Q: A phenylalanine sits among acidic residues on a helical face of this target, the ARF-like 2-binding protein from Campylobacterales.

The target sequence is: MSEQLITEEFLDTYEGEVLFLSQDLEELVEEIQEGDFTQESLELLNQKILDVSDVFLSSRYTQHVSPIFKEFADMLALMKCEDFKKLDDALEYLCEIVSDINTYINQYFVERSFTDVYLFQDSLKNSIDFLQRSYTCELDGKSEDDGSMVLFLND

The starting minibinder is: NEEKEEEARRLRRRMDEIIEEYRKARRRKRQARRRLKNNDDDDDEEVEILIFLILILRIEMELLKIEYRKVKKKLHKLLQ

Predicted complex (target, then binder):
């Protein structure tokens, strides 16, 4: 079976799941932008990004983009909603990344506007890395150190 | 054949309806959450109603996903 036919069947198989994910992601972004961001919202967002990762993992032709969504989800799992309420720039950037992911999955699975699944990989990775730096840098400047020492020797 | 094509169209229409029903349920859930947040606990009966509505809408959304998957599986077998 040709790669084109296998890819078309994959897209058809997951189009519905992507439509559900897209609506959920859109609503989460709207909730965040209206000031309704809760820890439950962050946990749900994390789960939805894991679901995106799982969709791409389901085909050998797309599986290599799955790690970037897994990396993003793992990063989100370590974050706290209360921190974002004090970090307006990081929160805005979070919303932009999620909206870009939403646009990407709709264009690939539903609109089928492009065939190169890697088209936005570098841009997305850079955005995720920037969010991580923004989040950790702002927290270091505002967090009180809990007095724990690094367990490993610093030479 | 004609009978197979008609059943496929019916199943696709049902899938589209489920997607729209999901969207409507999510909007209603969001509206209920907004009302709950704007209620400063002055109306305990309304708070209880909104909490229950949010729960019912969560269940409805999950049931819609389940139905969508069943319909899609049936369509897949039909076109096999």
């Amino acid at each position: 079976m040709s790669e084109q036919l296998i890819t078309e069947e994959f897209l058809d198989t997951y189009e519905g799941e992507v439509l559900f994910l897209s609506q959920d992601l859109e609503e989460l972004v709207e909730e965040i932008q209206e000031g309704d961001f809760t820890q439950e919202s962050l946990e749900l967002l994390n789960q939805k990004i894991l679901d995106v990762s799982d969709v791409f993992l389901s085909s050998r032709y797309t599986q290599h983009v799955s790690p970037i969504f897994k990396e993003f989800a793992d990063m989100l799992a370590l974050m706290k909603c209360e921190d974002f309420k004090k970090l307006d720039d990081a929160l805005e950037y979070l919303c932009e990344i999620v909206s870009d992911i939403n646009t990407y999955i709709n264009q690939y699975f539903v609109e089928r506007s492009f065939t190169d699944v890697y088209l936005f990989q570098d841009s997305l990775k850079n955005s995720i890395d920037f969010l991580q730096r923004s989040y950790t840098c702002e927290l270091d400047g505002k967090s009180e150190d809990d007095g724990s020492m690094v367990l490993f020797l610093n030479d | 054949n004609e009978e197979k094509e008609e059943e496929a169209r019916r199943l696709r229409r049902r899938m589209d309806e489920i997607i729209e029903e999901y969207r409507k349920a999510r909007r209603r859930k969001r509206q209920a959450r907004r009302r709950l947040k704007n209620n400063d606990d002055d109306d305990d009966e309304e708070v209880e109603i909104l909490i229950f509505l949010i729960l019912i809408l969560r269940i409805e959304m999950e049931l819609l996903k389940i139905e969508y998957r069943k319909v899609k599986k049936k369509l897949h077998k039909l076109l096999q």

How do they meet?

A: Two binder helices lie across the target's Phe20 and the carboxylates around it. Every structure and binding effect here is a computed estimate, not a measurement. Each mutant is compared with the reference, the best design so far.

Q: Substitutions are always in the binder. Take Arg30 to Lys, Tyr68 to Ser and Lys72 to Gln. Arg30 pairs with target Glu30 and Glu34, Tyr68 rests on Gly16 and Phe20, and Lys72 hydrogen-bonds to the backbone of Asp12 and Thr13. Does this mutant bind more or less avidly?

A: Far less avidly, by prediction. No reliable pose emerges, and no single substitution can be blamed.

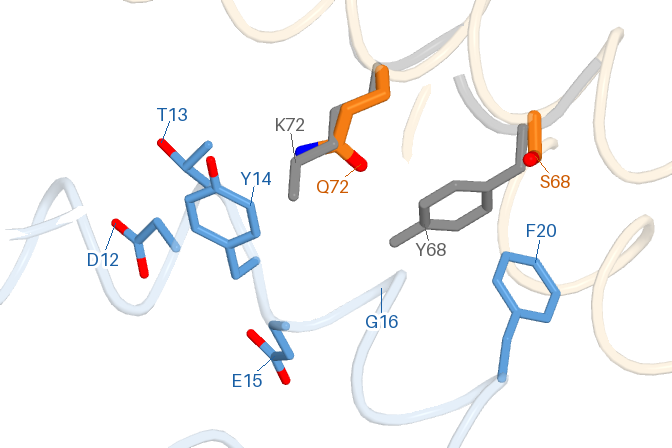
Lys72 to Gln and Tyr68 to Ser, overlaid on the earlier pose near target Asp12, Thr13, Gly16 and Phe20, with old side chains gray, new ones orange and target residues blue. Here and below, any dashes link polar atoms that lie close in one sampled model; a bond that most other predictions lack is treated as absent in the text.

Q: Ile19 touches target Leu19 and Phe20, Arg26 lies against Gln23 and Glu27, and Met61 grazes Asp24. Statement: Ile19 to Phe, Arg26 to Ser and Met61 to Arg would impair recognition. True?

A: Not true; predicted recognition improves, making this the reference. Phe19 also reaches target Gln23, Ser26 makes only glancing contact, and Arg61 pairs with Asp24. The larger ring may cover the hydrophobic patch better, but the credit cannot be divided.

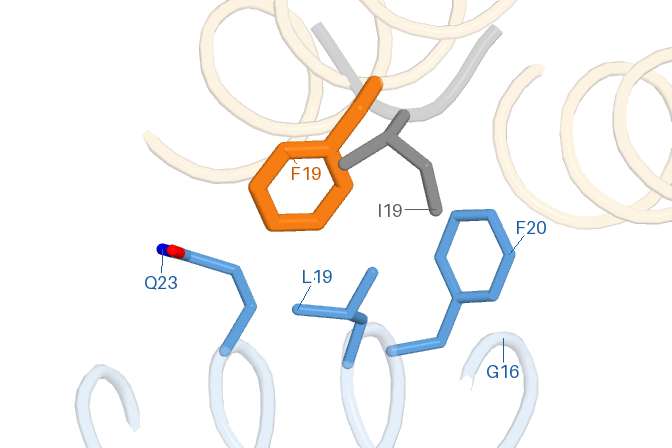
Ile19 to Phe beside target Leu19, Phe20 and Gln23.

Q: Lys72 now hydrogen-bonds to the backbone of target Asp12. What is the expected outcome of Lys72 to Gln alone?

A: Probably improved binding, and it is kept. Gln72 makes the same bond, so the contacts leave the gain unexplained.

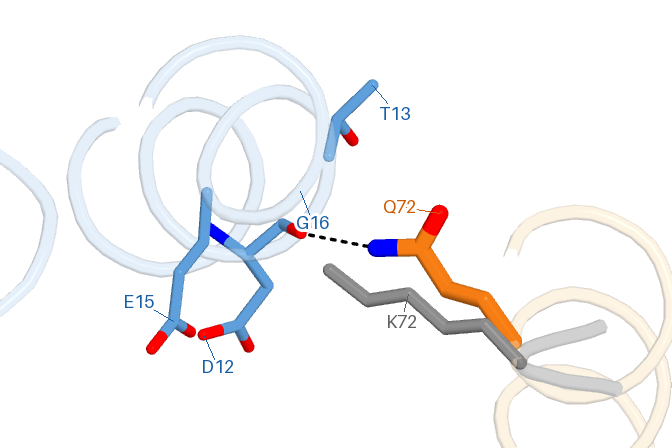
Lys72 to Gln near target Asp12 and Thr13.

Q: Arg61 pairs with target Asp24 and Glu27, while His76 has no lasting contact. Following Arg61 to Gln and His76 to Thr, how does the binder compare?

A: It is predicted to bind better and becomes the reference. Neither new residue holds the target. Binder Tyr22 now packs against Asp24, Arg33 trades Asp36 for Glu27, and Lys65 releases Asp24. Perhaps the neighbors settle better without Arg61.

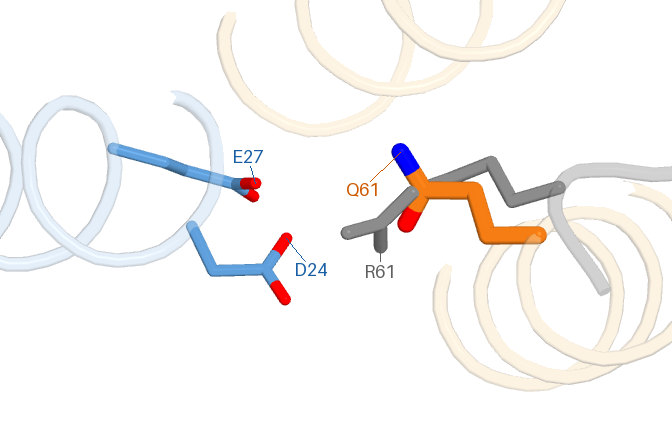
Arg61 to Gln near target Asp24 and Glu27.

Q: Glu6 makes no lasting contact, Arg30 pairs with target Glu30, and Arg58 with Glu40. Do Glu6 to Arg, Arg30 to Lys and Arg58 to Ala tend to improve or spoil binding?

A: They tend to spoil it in the model. Arg6 stays clear and Lys30 keeps its partner, but the Glu40 bridge goes, as does Tyr22's packing on Asp24. The lost bridge is a plausible cause.

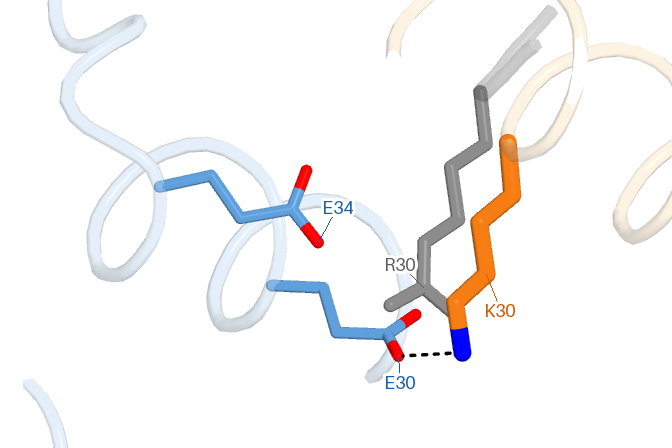
Arg30 to Lys near target Glu30 and Glu34.

Q: Arg10 has no steady partner on the target. Does Arg10 to Gln help or hurt?

A: Neither, as modelled. Gln10 is also outside the interface, and the reference stands.

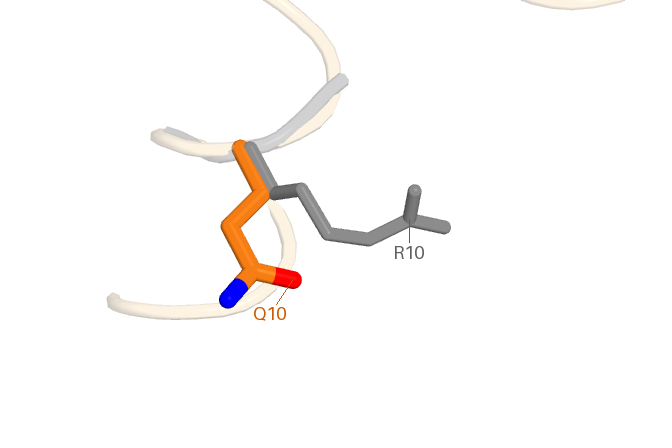
Arg10 to Gln, with no target residue close enough to draw.

Q: Arg30 lies against target Glu30 and pairs with it. With only Arg30 to Lys, is binding more or less avid?

A: About equally avid, by prediction, so Arg30 stays. Lysine loses the packing but keeps the salt bridge, suggesting that the charge suffices.

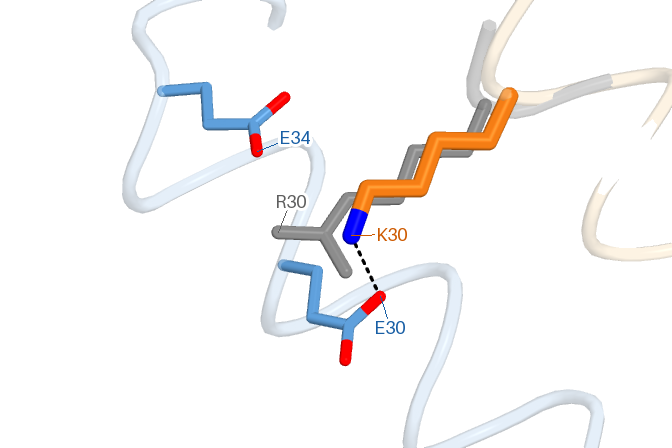
Arg30 to Lys beside target Glu30 and Glu34.

Q: Asp44 makes no lasting target contact. Statement: Asp44 to Ser would impair recognition. True?

A: Not true; predicted recognition holds steady. Ser44 finds no partner either, and it is not adopted.

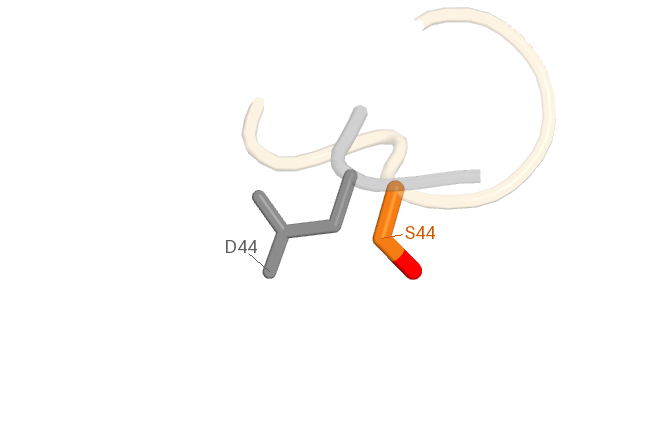
Asp44 to Ser, with the old binder overlaid on the new pose and no target residue nearby.

Q: Arg33 pairs with target Glu27 and Glu31, Arg34 pairs with Glu34, and Tyr68 covers Gly16 and Phe20. What is expected from Arg33 to Lys, Arg34 to Leu and Tyr68 to Leu?

A: Probably greatly diminished binding, with no dependable pose. Leucine cannot form a salt bridge, and lysine spans several carboxylates less readily than arginine. The grip on the acidic cluster may weaken, though Leu68 could contribute.

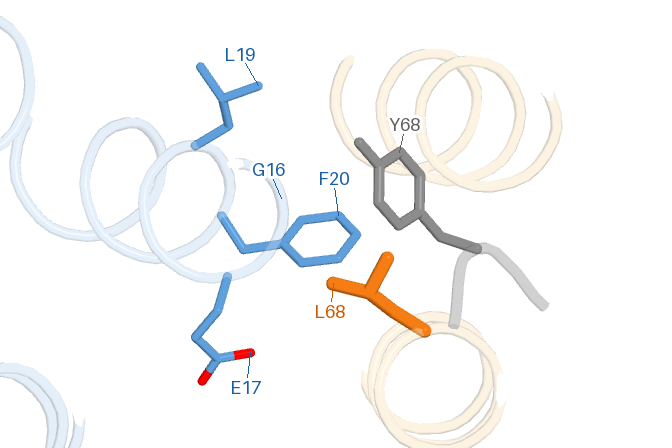
Tyr68 to Leu near target Gly16, Glu17, Leu19 and Phe20.

Q: Tyr22 packs against target Phe20, Gln23 and Asp24, and hydrogen-bonds to Asp24. Following Tyr22 to Val, how does the binder compare?

A: It is predicted to bind far worse, and the model cannot place it reliably. Valine lacks both the broad ring and the hydroxyl, which likely anchor the interface together.

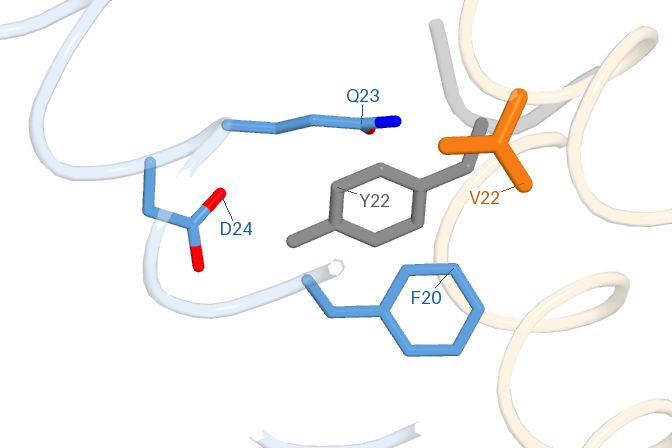
Tyr22 to Val facing target Phe20, Gln23 and Asp24.

Q: Phe19 rests on target Leu19 and Phe20, next to that same Tyr22. Do Phe19 to Arg and Tyr22 to His tend to improve or spoil binding?

A: They tend to spoil predicted binding severely, leaving the pose uncertain. Arginine brings charge to a hydrophobic patch, and histidine may be too short to reach Asp24. Either could be responsible.

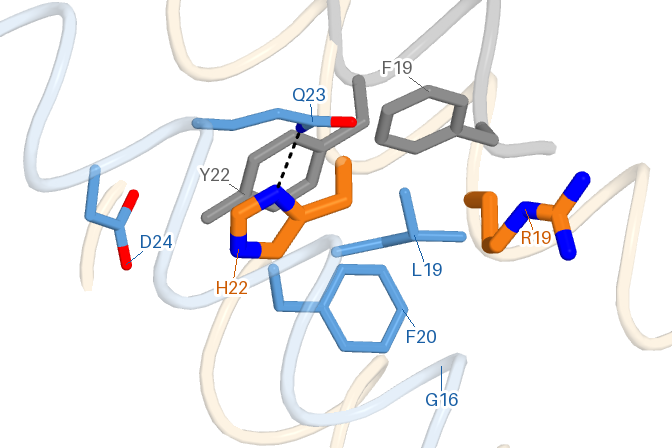
Tyr22 to His and Phe19 to Arg near target Leu19, Phe20, Gln23 and Asp24.

Q: Ile54, on the second helix, has no steady target contact. Does Ile54 to Lys help or hurt?

A: It helps in the prediction, giving a new reference. Lys54 holds nothing directly, but binder Arg33 leaves target Glu27 to pair with Glu30 and Glu34 and lie against Asp36. The gain may come from that shift, or from extra positive charge near an acidic surface.

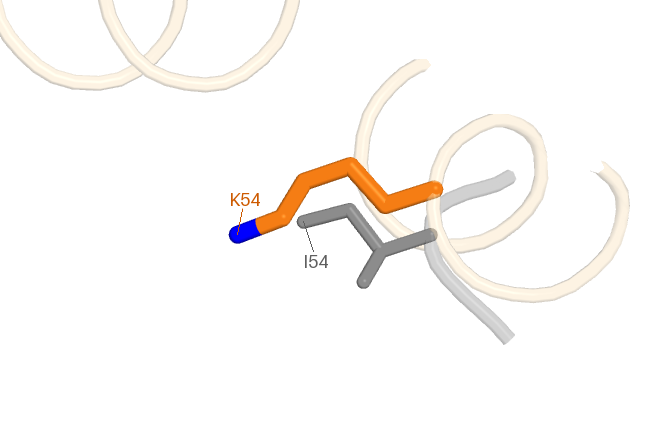
Ile54 to Lys, with no target residue within drawing range.

Q: Arg30 pairs with target Glu30, and Gln61 has no steady partner. With Arg30 to Lys and Gln61 to Arg, is binding more or less avid?

A: Less avid, as computed. Lys30 keeps its bridge, Arg61 pairs with target Asp24 and Glu27, and binder Lys65 joins Asp24, while Arg33 loses Glu30. Since Lys30 was neutral earlier, suspicion falls on Arg61.

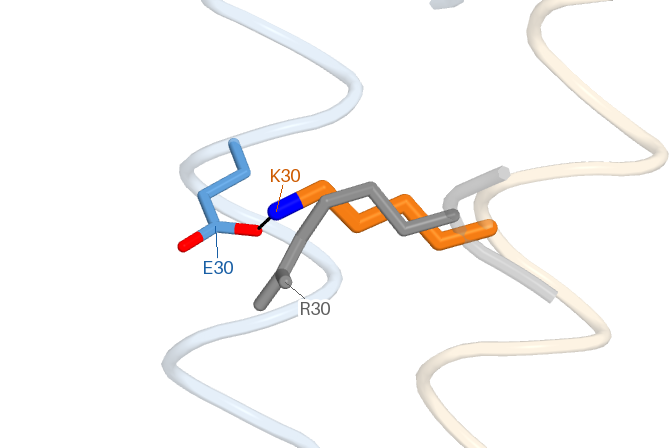
Arg30 to Lys beside target Glu30.

Q: Again starting from the unpaired Gln61, here is a statement: Gln61 to Arg alone would impair recognition. True?

A: True, predicted recognition is impaired. The same bridges form, and Arg33 again loses Glu30. Arg61 may compete with binder Tyr22 for Asp24, so its earlier arrival in an improved mutant probably owed its success to the accompanying substitutions.

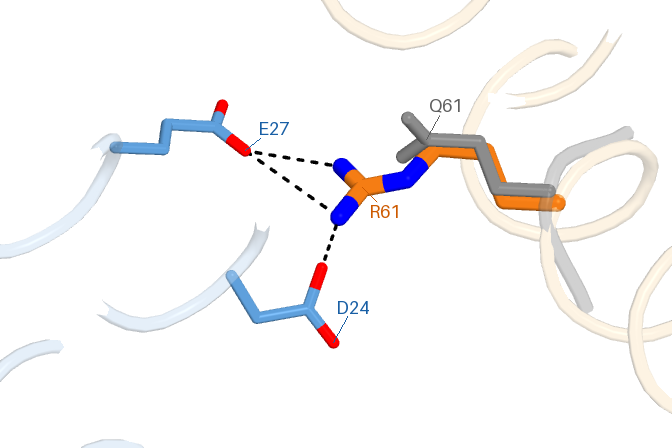
Gln61 to Arg near target Asp24 and Glu27.

Q: Arg58 pairs with target Glu40, and Gln72 now hydrogen-bonds to the Thr13 backbone. What is expected from Arg58 to Phe with Gln72 to Arg?

A: Probably diminished binding. Phe58 finds no partner and Arg72 only brushes Thr13. Both polar links vanish, and either loss may matter.

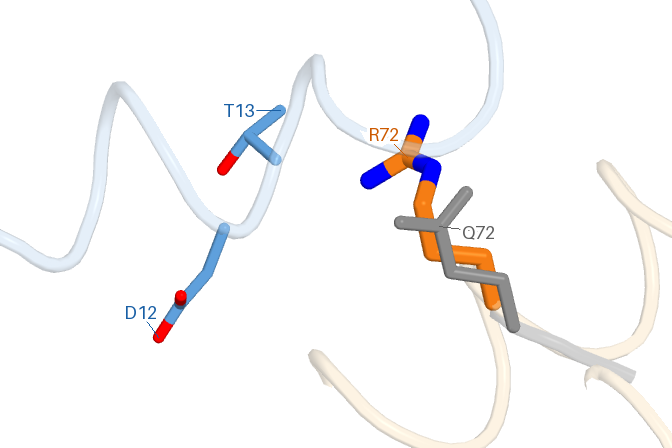
Gln72 to Arg near target Asp12 and Thr13.

Q: Tyr68 lies over target Gly16 and Phe20. Following Tyr68 to Ser alone, how does the binder compare?

A: It is predicted to bind comparably, and Tyr68 stays. Ser68 still touches Phe20, while binder Gln72 swaps its hydrogen bond for packing on Thr13. This ring seems dispensable here. All three substitutions of the first mutant are thus tolerated singly in later designs, so its collapse may reflect their combination or the starting background.

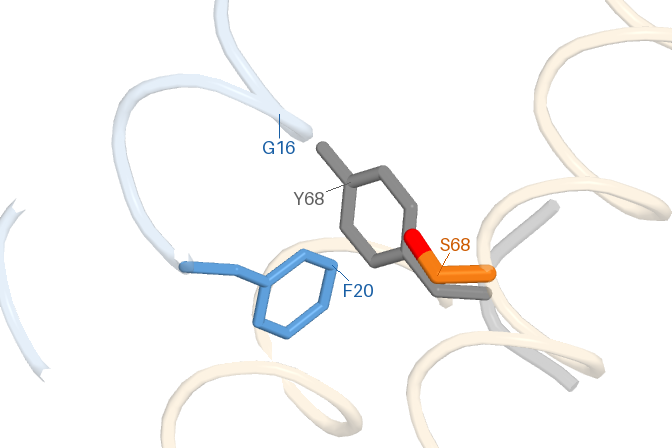
Tyr68 to Ser beside target Gly16 and Phe20.

Q: Arg23 rests on target Gln23, Arg30 pairs with Glu30, and Ile51 has no lasting contact. Do Arg23 to Val, Arg30 to Lys and Ile51 to Arg tend to improve or spoil binding?

A: They seem to do neither in the model, so none is kept. Val23 skims Gln23, Lys30 keeps its bridge, and Arg51 stays unpaired. Added charge off the interface does not appear to bring an automatic gain.

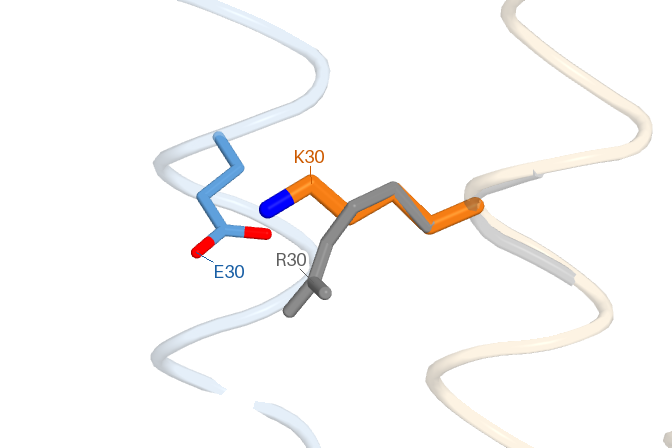
Arg30 to Lys next to target Glu30.

Q: Ser26 sits against target Gln23. Does Ser26 to Asn help or hurt?

A: It hurts predicted binding. Asn26 hydrogen-bonds to target Asp24 and touches Glu27, while binder Phe19 and Arg23 gain contacts with Gln23 and Arg30 with Glu27. But Lys29 loses Glu27, and Arg33 loses Glu30 and Glu34. The larger side chain may shift the helix, costing more than it adds.

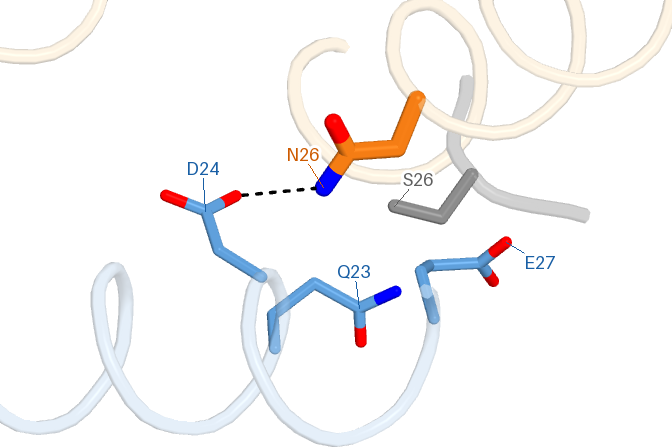
Ser26 to Asn near target Gln23, Asp24 and Glu27.

Q: Which design comes out best overall?

A: The reference carrying Ile19 to Phe, Arg26 to Ser, Ile54 to Lys, Met61 to Gln, Lys72 to Gln and His76 to Thr. It is predicted to bind far better than the start, with a confidently modelled interface.

Its sequence is: NEEKEEEARRLRRRMDEIFEEYRKASRRKRQARRRLKNNDDDDDEEVEILIFLKLILRIEQELLKIEYRKVQKKLTKLLQ

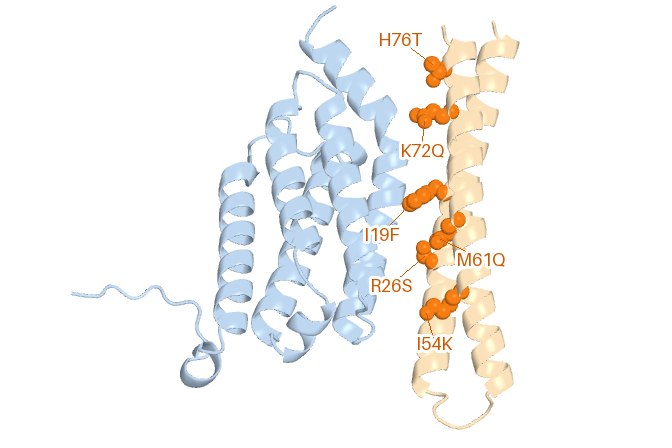
The final complex, with the target pale blue, the binder pale orange and side chains that differ from the start as orange spheres.

Q: What does this target want from a binder?

A: The predictions favor an aromatic core around target Phe20. Binder Tyr22 has the clearest support, supplying a ring for packing and a hydroxyl for Asp24, with Phe19 alongside covering Leu19 and Phe20. Binder position 68 can be smaller.

Around that core, they favor basic side chains: Lys29, Arg33, Arg34 and arginine or lysine at 30 facing the acidic stretch from target Glu27 to Asp36, and probably Arg58 facing Glu40. They also prefer a small serine at binder position 26, neutral glutamines at 61 and 72, and lysine at 54.

They argue against shrinking Tyr22, putting asparagine at 26 or arginine at 61, and, less certainly, charging position 19 or removing the arginines at 33, 34 and 58. A new salt bridge or hydrogen bond can lower predicted binding when it disturbs those already in place.